Editing a minibinder against a bacterial thioesterase

A tyrosine on a short stretch of helix marks this site, with phenylalanines around it and a β-strand alongside that carries a histidine and two glutamates. The target is a thioesterase family protein from a Bdellovibrionales bacterium, possibly just one domain of it, and the binder is a 75-residue miniprotein. All structures and outcomes here come from computation, not from experiment.

Target sequence: MKFSRELSCHFDLCDPAGILFYGQAFFICHQTIEEFVQHIGIHWEEWFANPKLSVPVRHAEAEYTLPIHAGDKFKAVLQLNKLGSSSVCFEVNLINSKGESCAKVTNIHVFIDRESGKKTNIPGSFEDRLRRYLSA

Starting binder: SPVTIRVRDAAGNVAEVKRPALSPRELNAVLAVHQQADRRGIIKIDFNDDGTEITLILPDASAEDVARRIAEALS

Computed backbone of the complex, before any changes:
Amino acid sequence: MKFSRELSCHFDLCDPAGILFYGQAFFICHQTIEEFVQHIGIHWEEWFANPKLSVPVRHAEAEYTLPIHAGDKFKAVLQLNKLGSSSVCFEVNLINSKGESCAKVTNIHVFIDRESGKKTNIPGSFEDRLRRYLSA
Amino acid sequence: SPVTIRVRDAAGNVAEVKRPALSPRELNAVLAVHQQADRRGIIKIDFNDDGTEITLILPDASAEDVARRIAEALS
Repeated sequence: MKFSRELSCHFDLCDPAGILFYGQAFFICHQTIEEFVQHIGIHWEEWFANPKLSVPVRHAEAEYTLPIHAGDKFKAVLQLNKLGSSSVCFEVNLINSKGESCAKVTNIHVFIDRESGKKTNIPGSFEDRLRRYLSA
Repeated sequence: SPVTIRVRDAAGNVAEVKRPALSPRELNAVLAVHQQADRRGIIKIDFNDDGTEITLILPDASAEDVARRIAEALS
């Protein structure tokens, strides 16, 4: 399955040339992950404010292929590239109104036990919900 | 809070830019320098566990040159 949300490229997100500042793609990615987590029925606190579990970003990567201009509408389309025992790789694809990919953002999150500070398995209820969005 | 921006190139050289804080606007400026320094326009970042250190991975550019440009962009 894929999760998507619609966005508008507001002027305050753009460089002086009126093109979405590529650094903003990482913020859009994180916001899309936040909405996705709630969409799949995980309470915000269980993922982002859990006293026993931390899910930090370990690696982020962005490829930019086409500009998004001020005033454009676009979609953020989320799927999982990989689901490990203690990690998840999200891919968020920014797609313009013509259906073209403009940027692909990849976030790798790791699951950490707050008490030990070590990697821990993804909770089974989280894993079951996440697996539905794993790409082929 | 203090942030260390590390810049690592393909030759294994590392340069650092230390900041007492890094606002979202300043982070965007750093990422712009990174994106422009890469021939393919790819941004790659590794994070440490507590968010005090970010590492920019440069396959194409010199760590020293990019760190200098970052420091200039933040001044």

In the starting model, the binder's first helix lies against target F21, Y22, G23, F26 and F27, while its third strand pairs with the target strand around residues 58 to 62. In each round, a script edits the best design so far, the incumbent, and the variant is compared with it. Edits always refer to the binder.

1. What do L31→I and D46→E do to predicted binding? It becomes much weaker. Helix residue L31 rests against target G23 and F26, and strand residue D46 hydrogen-bonds to target H59. The variant has no reliable docked model. Isoleucine's early branch may suit the helix poorly, or glutamate may overreach the histidine, but the effects cannot be separated.

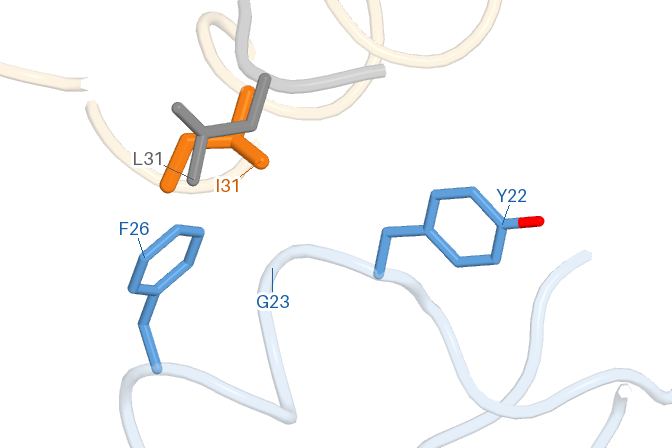
L31→I near target Y22, G23 and F26, with the old side chain gray, the new one orange and target residues blue. In every panel, a dashed line is a polar contact in that particular model; a bond that most other predictions lack is treated as absent in the text.

2. Does Q35→N lose or gain predicted affinity? It loses affinity. Q35 extends from the helix to target Y22, and with asparagine the binder finds no dependable placement. The amide is the same but the side chain is a carbon shorter, which suggests that reach matters.

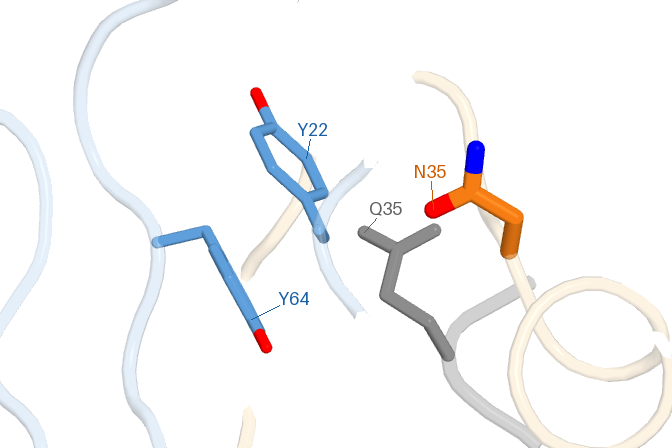
Q35→N laid onto the earlier pose, with target Y22 and Y64.

3. Do S1→G and L31→F push predicted affinity up or down? Down. Position 1, at the binder's tip, makes no lasting target contact in either form, and F31 meets target G23 and F26 just as leucine does. The contacts do not explain the loss.

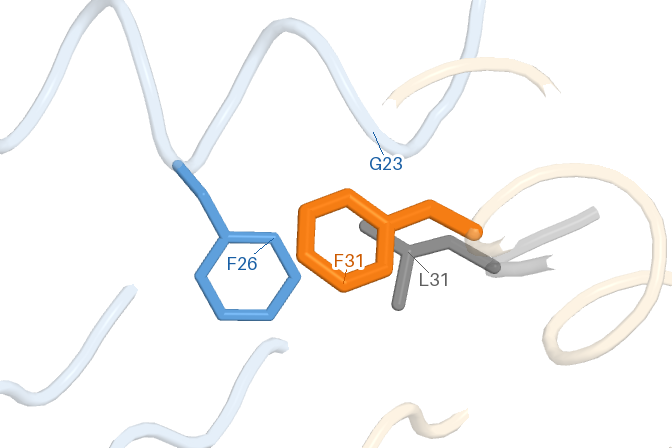
L31→F beside target G23 and F26.

4. Is there any predicted benefit from L31→M, R40→A and I57→F? None; they are a large liability, and the docking becomes uncertain. The edits replace the leucine facing target G23 and F26, remove a loop salt bridge to target E63, and enlarge a fourth-strand residue that only grazes target H59. No single edit can be blamed.

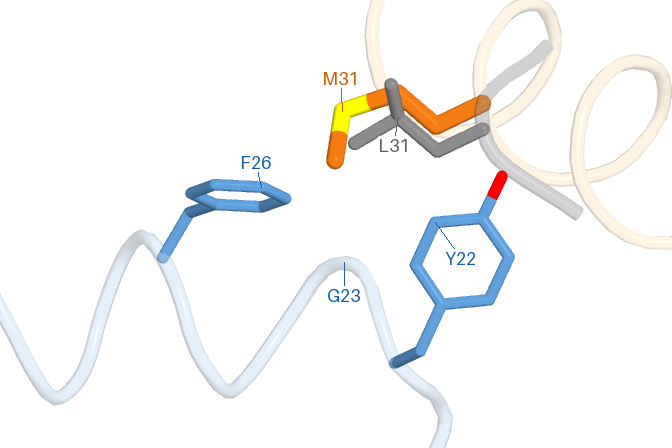
L31→M near target Y22, G23 and F26.

5. Is R40→Q beneficial, detrimental or neutral? Roughly neutral in the prediction, so the incumbent stays. Glutamine gives up the salt bridge to target E63 and finds no steady replacement. That charge pair seems dispensable, as exposed ones often are, so its removal alone is unlikely to explain round 4.

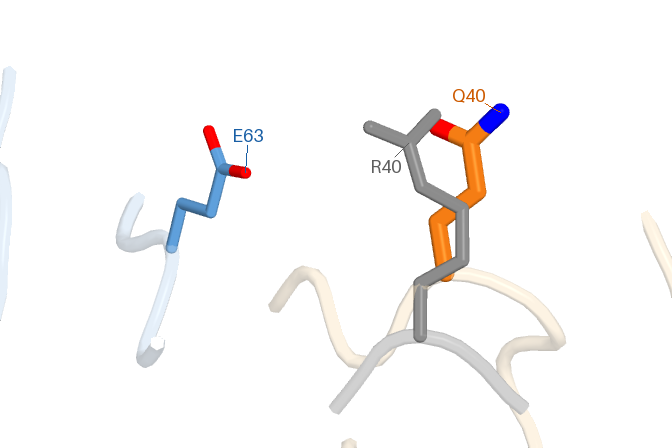
R40→Q with target E63.

6. Do G41→K, I42→L and K44→F make a stronger or a weaker predicted binder? A far weaker one, with no trustworthy pose. All sit on the pairing strand, where G41 skims target A62 and Y64, I42 lies against target E61 and E63, and K44 against target E61. Losing a positive charge beside those glutamates is one plausible cost.

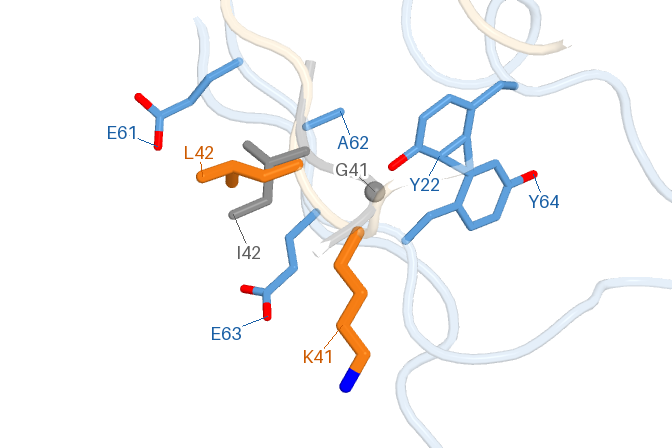
I42→L and G41→K near target Y22, E61, A62, E63 and Y64.

7. How do G41→F and F47→P affect modelled binding? It probably weakens. F41 gains contact with target Y22 and Y64, including a backbone hydrogen bond to the latter. At the strand's other end, F47 spans target V57 to A60 and bonds to the backbone of R58, whereas P47 merely touches R58. Binder I45 also loses its bond to target H59. Proline has no backbone NH and may fray the pairing.

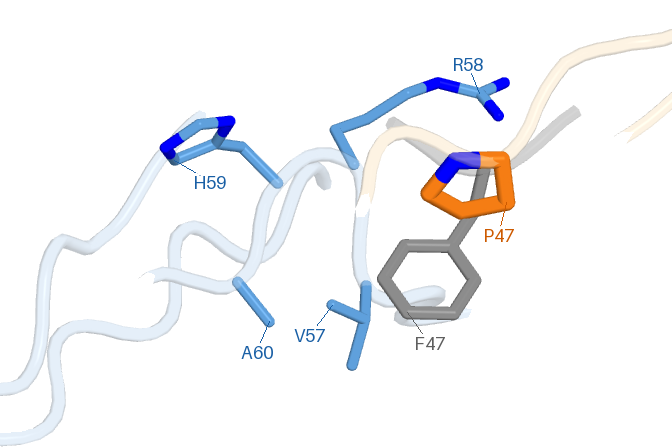
F47→P against target V57, R58, H59 and A60.

8. Is predicted affinity lost or gained with R40→V, I42→V and D46→M? Much is lost, and no convincing complex forms. Valine shortens the side chain facing target E61 and E63, and methionine cannot reproduce aspartate's strong hydrogen bond to target H59. Since R40's salt bridge looks expendable, suspicion leans toward the strand edits.

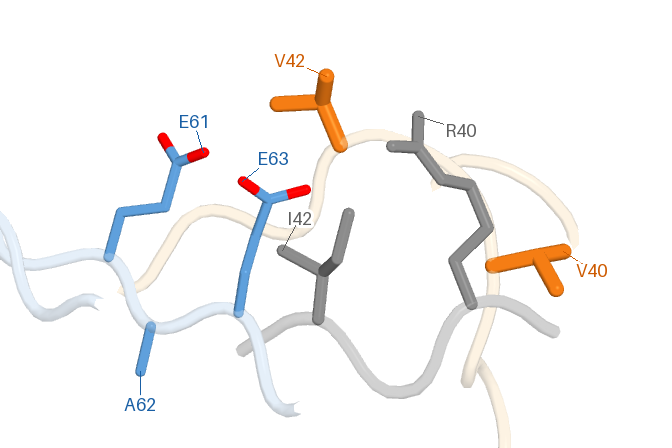
I42→V and R40→V laid onto the earlier pose, with target E61, A62 and E63.

9. Which way does K44→R move predicted affinity? Sharply up, and this variant becomes the incumbent. Lysine only leans on target E61, while arginine also forms a salt bridge with it, probably helped by a longer reach and a flat guanidinium group that suits a carboxylate. The binder's helix adjusts too: R25 meets target P16, and L31 trades target F26 for Y22.

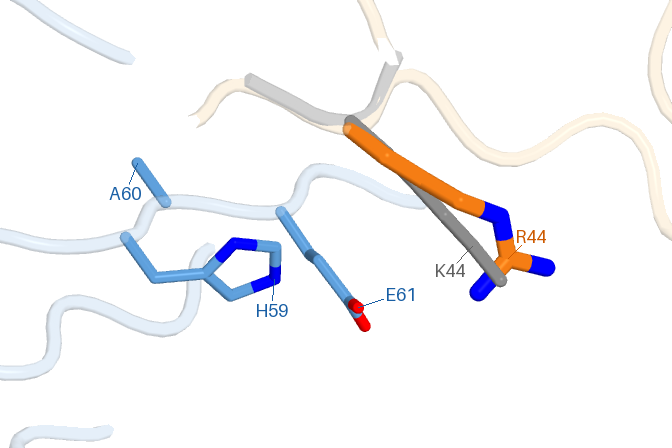
K44→R with target H59, A60 and E61.

10. Does I45→A offer any predicted benefit? No, it is a major liability. Alanine keeps the backbone hydrogen bonds to target H59 and A60 but no longer reaches target F26. Binder L31 picks up that ring, evidently without compensating. Strand pairing seems to need hydrophobic packing beneath it.

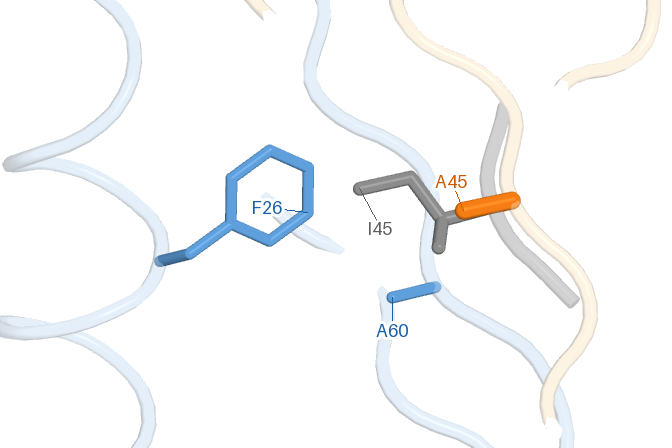
I45→A with target F26 and A60.

11. Should D60→E be called beneficial, detrimental or neutral? Detrimental, by prediction. Neither version of this binder loop residue steadily touches the target. Binder R44 loses its salt bridge to target E61 and binder R25 leaves target P16, so the effect appears indirect, by a route the contacts do not reveal.

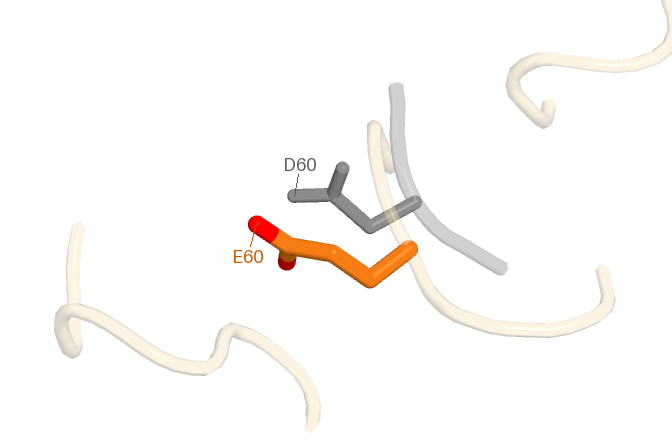
D60→E, with no target residue close enough to draw.

12. Which better describes the variant with R40→P, I42→M and F47→P, a stronger predicted binder or a weaker one? A much weaker one. P40 reaches target Y64 and T65, and binder Q35 gains hydrogen bonds. But M42 keeps only target E63, losing E61, and P47 again gives up the backbone bond to target R58 and most of phenylalanine's packing. New contacts at one end apparently cannot offset damage along the strand.

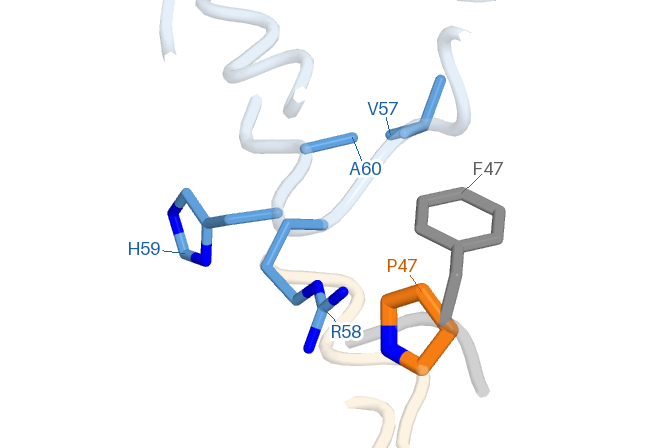
F47→P beside target V57, R58, H59 and A60.

13. What follows for predicted binding from R44→Q and D46→E? It becomes far weaker. Q44 still touches target E61 but has no charge for a salt bridge. E46 only brushes target R58 and H59, losing aspartate's hydrogen bond to the histidine. Both edits look conservative, yet each removes a specific polar interaction.

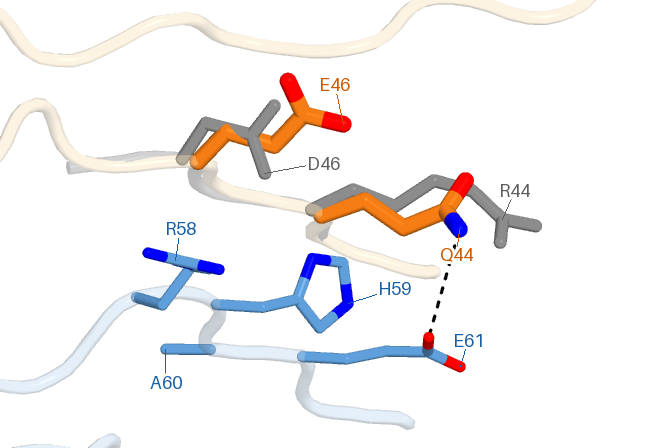
R44→Q and D46→E along target R58, H59, A60 and E61.

14. Do A32→I and Q35→M lose or gain modelled affinity? They lose it. On the helix, I32 adds target F21 to alanine's contact with Y22. M35 lies against target Y22 and Y64 but lacks the hydrogen bond that Q35 makes to Y22 in the incumbent. Extra hydrophobic contact may be a poor trade for that bond.

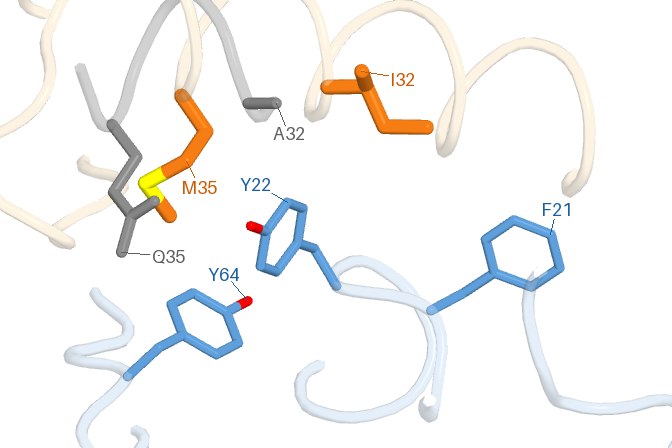
Q35→M and A32→I among target F21, Y22 and Y64.

15. Do R25→L, L31→F and H34→A send predicted affinity up or down? Up, and all three helix edits are carried forward. L25 retains the contact with target P16, F31 adds target G23 to leucine's contact with Y22, and position 34 stays clear of the target. A flat ring could fit well over glycine, but L31→F was also in the losing round 3, so any benefit may depend on its companions or on R44.

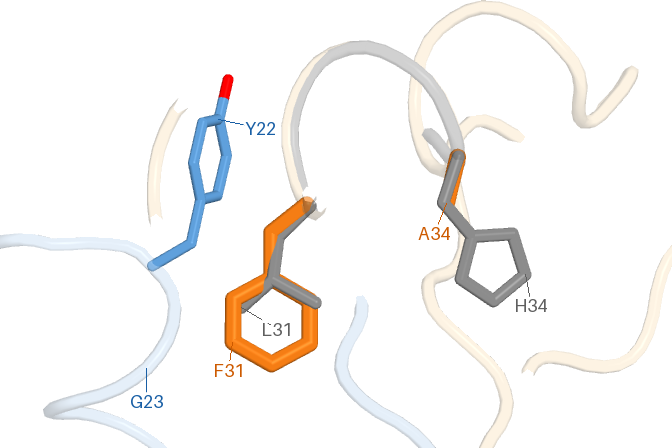
L31→F and H34→A near target Y22 and G23.

16. Any predicted benefit from A32→G, I43→R and F47→Y? None; the penalty is large and the pose unresolved. Glycine tends to loosen a helix, and tyrosine adds a hydroxyl to the ring lying along target V57 to A60. I43 nestles among target Y22, F26 and Y64, where a charged arginine would plausibly fit badly, though it is not tested alone.

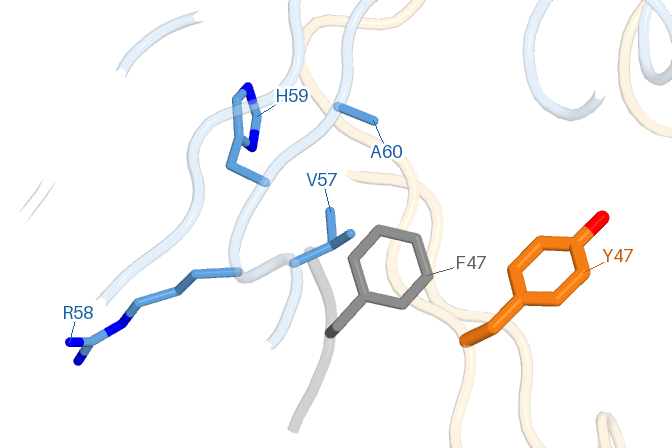
F47→Y laid onto the earlier pose, with target V57, R58, H59 and A60.

17. Are N28→F and R44→Y beneficial, detrimental or neutral? Strongly detrimental in the model. Helix residue N28 touches target F21 and Y22 and hydrogen-bonds to the Y22 backbone, while R44 pairs with target E61. Neither new ring holds a steady contact, and the binder shifts position. The polar originals may help keep it in register.

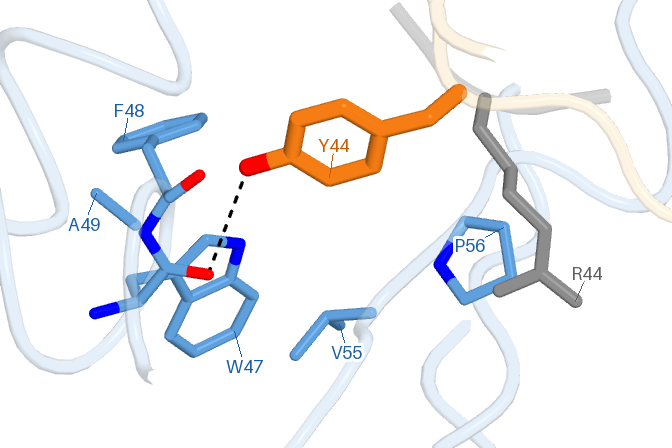
R44→Y with the old binder laid onto the new pose, near target W47, F48, A49, V55 and P56.

18. Do I42→T and I57→S yield a stronger or a weaker predicted binder? A stronger one, which becomes the incumbent. T42 keeps contact with target E61 and releases E63, while position 57 has no lasting target contact either way. Binder F31 moves from target Y22 to F21 and F26, and binder Q35 gains a hydrogen bond to target D15. Threonine favors strands and may suit this acidic surface, but the edits share the credit.

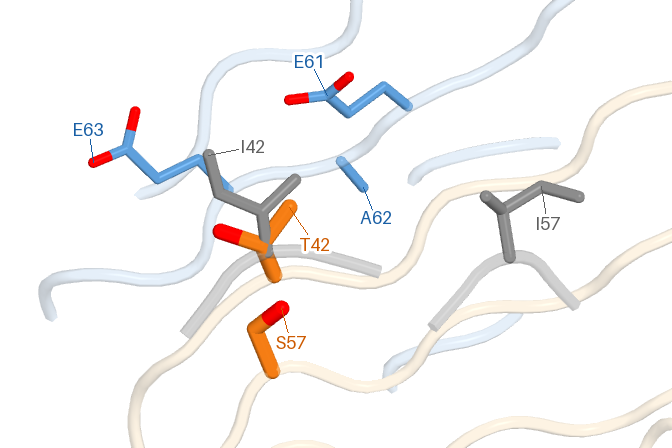
I42→T and I57→S with target E61, A62 and E63.

19. What consequence do D38→N, R40→M and R44→M have for predicted binding? It becomes much weaker, with no reliable placement. Loop residues D38 and R40 hydrogen-bond to target Y22 through their backbones, so new side chains could disturb those bonds by reshaping the loop. R44 now lies against target H59 and E61, and methionine removes its charge, a possible contributor.

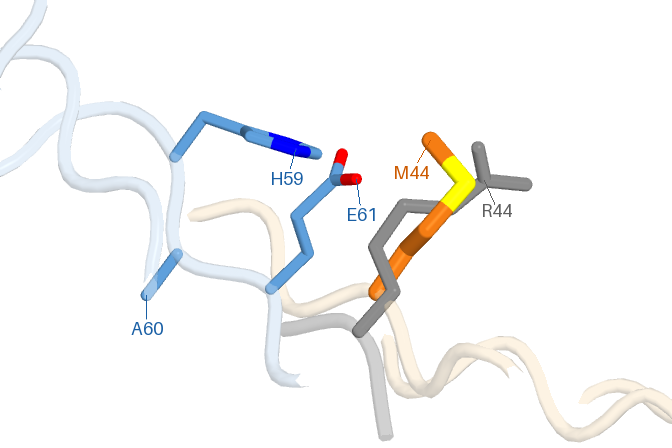
R44→M with target H59, A60 and E61.

The best design is the round 18 variant, carrying R25→L, L31→F, H34→A, I42→T, K44→R and I57→S. It is predicted to bind far better than the start, with a confidently modelled interface.

Final binder: SPVTIRVRDAAGNVAEVKRPALSPLELNAVFAVAQQADRRGTIRIDFNDDGTEITLSLPDASAEDVARRIAEALS

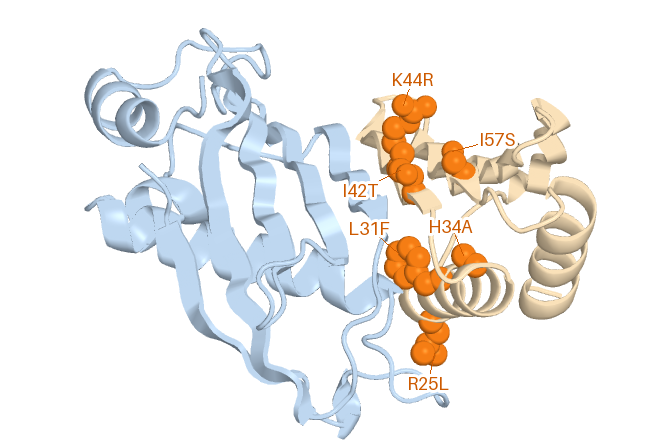
The final complex, with the target pale blue, the binder pale orange and the changed side chains as orange spheres.

What does this target want? The predictions favor an unbroken binder strand from 41 to 47, backbone-paired with target Y64, A62, A60 and R58. It carries hydrophobic I43 and I45 against target F26, and F47 against target V57 and R58. Its other face suits polar residues: threonine at 42, arginine at 44 beside target E61, and short aspartate at 46 for target H59. Arginine at 44 is the clearest single gain, although its salt bridge does not persist in the final model.

On the binder's helix, the predictions favor N28 by target F21, glutamine at 35 bonding to target D15 and the L20 and Y22 backbone, and, in this final context, phenylalanine at 31 over target G23 and F26. The following loop holds target Y22 through its backbone, with binder R39 pairing with target D15.

The predictions argue against shortening 35 or 45. With less certainty, since these edits come in groups, they also disfavor proline at 47, a charge at 43, an uncharged residue at 44 and a longer side chain at 46.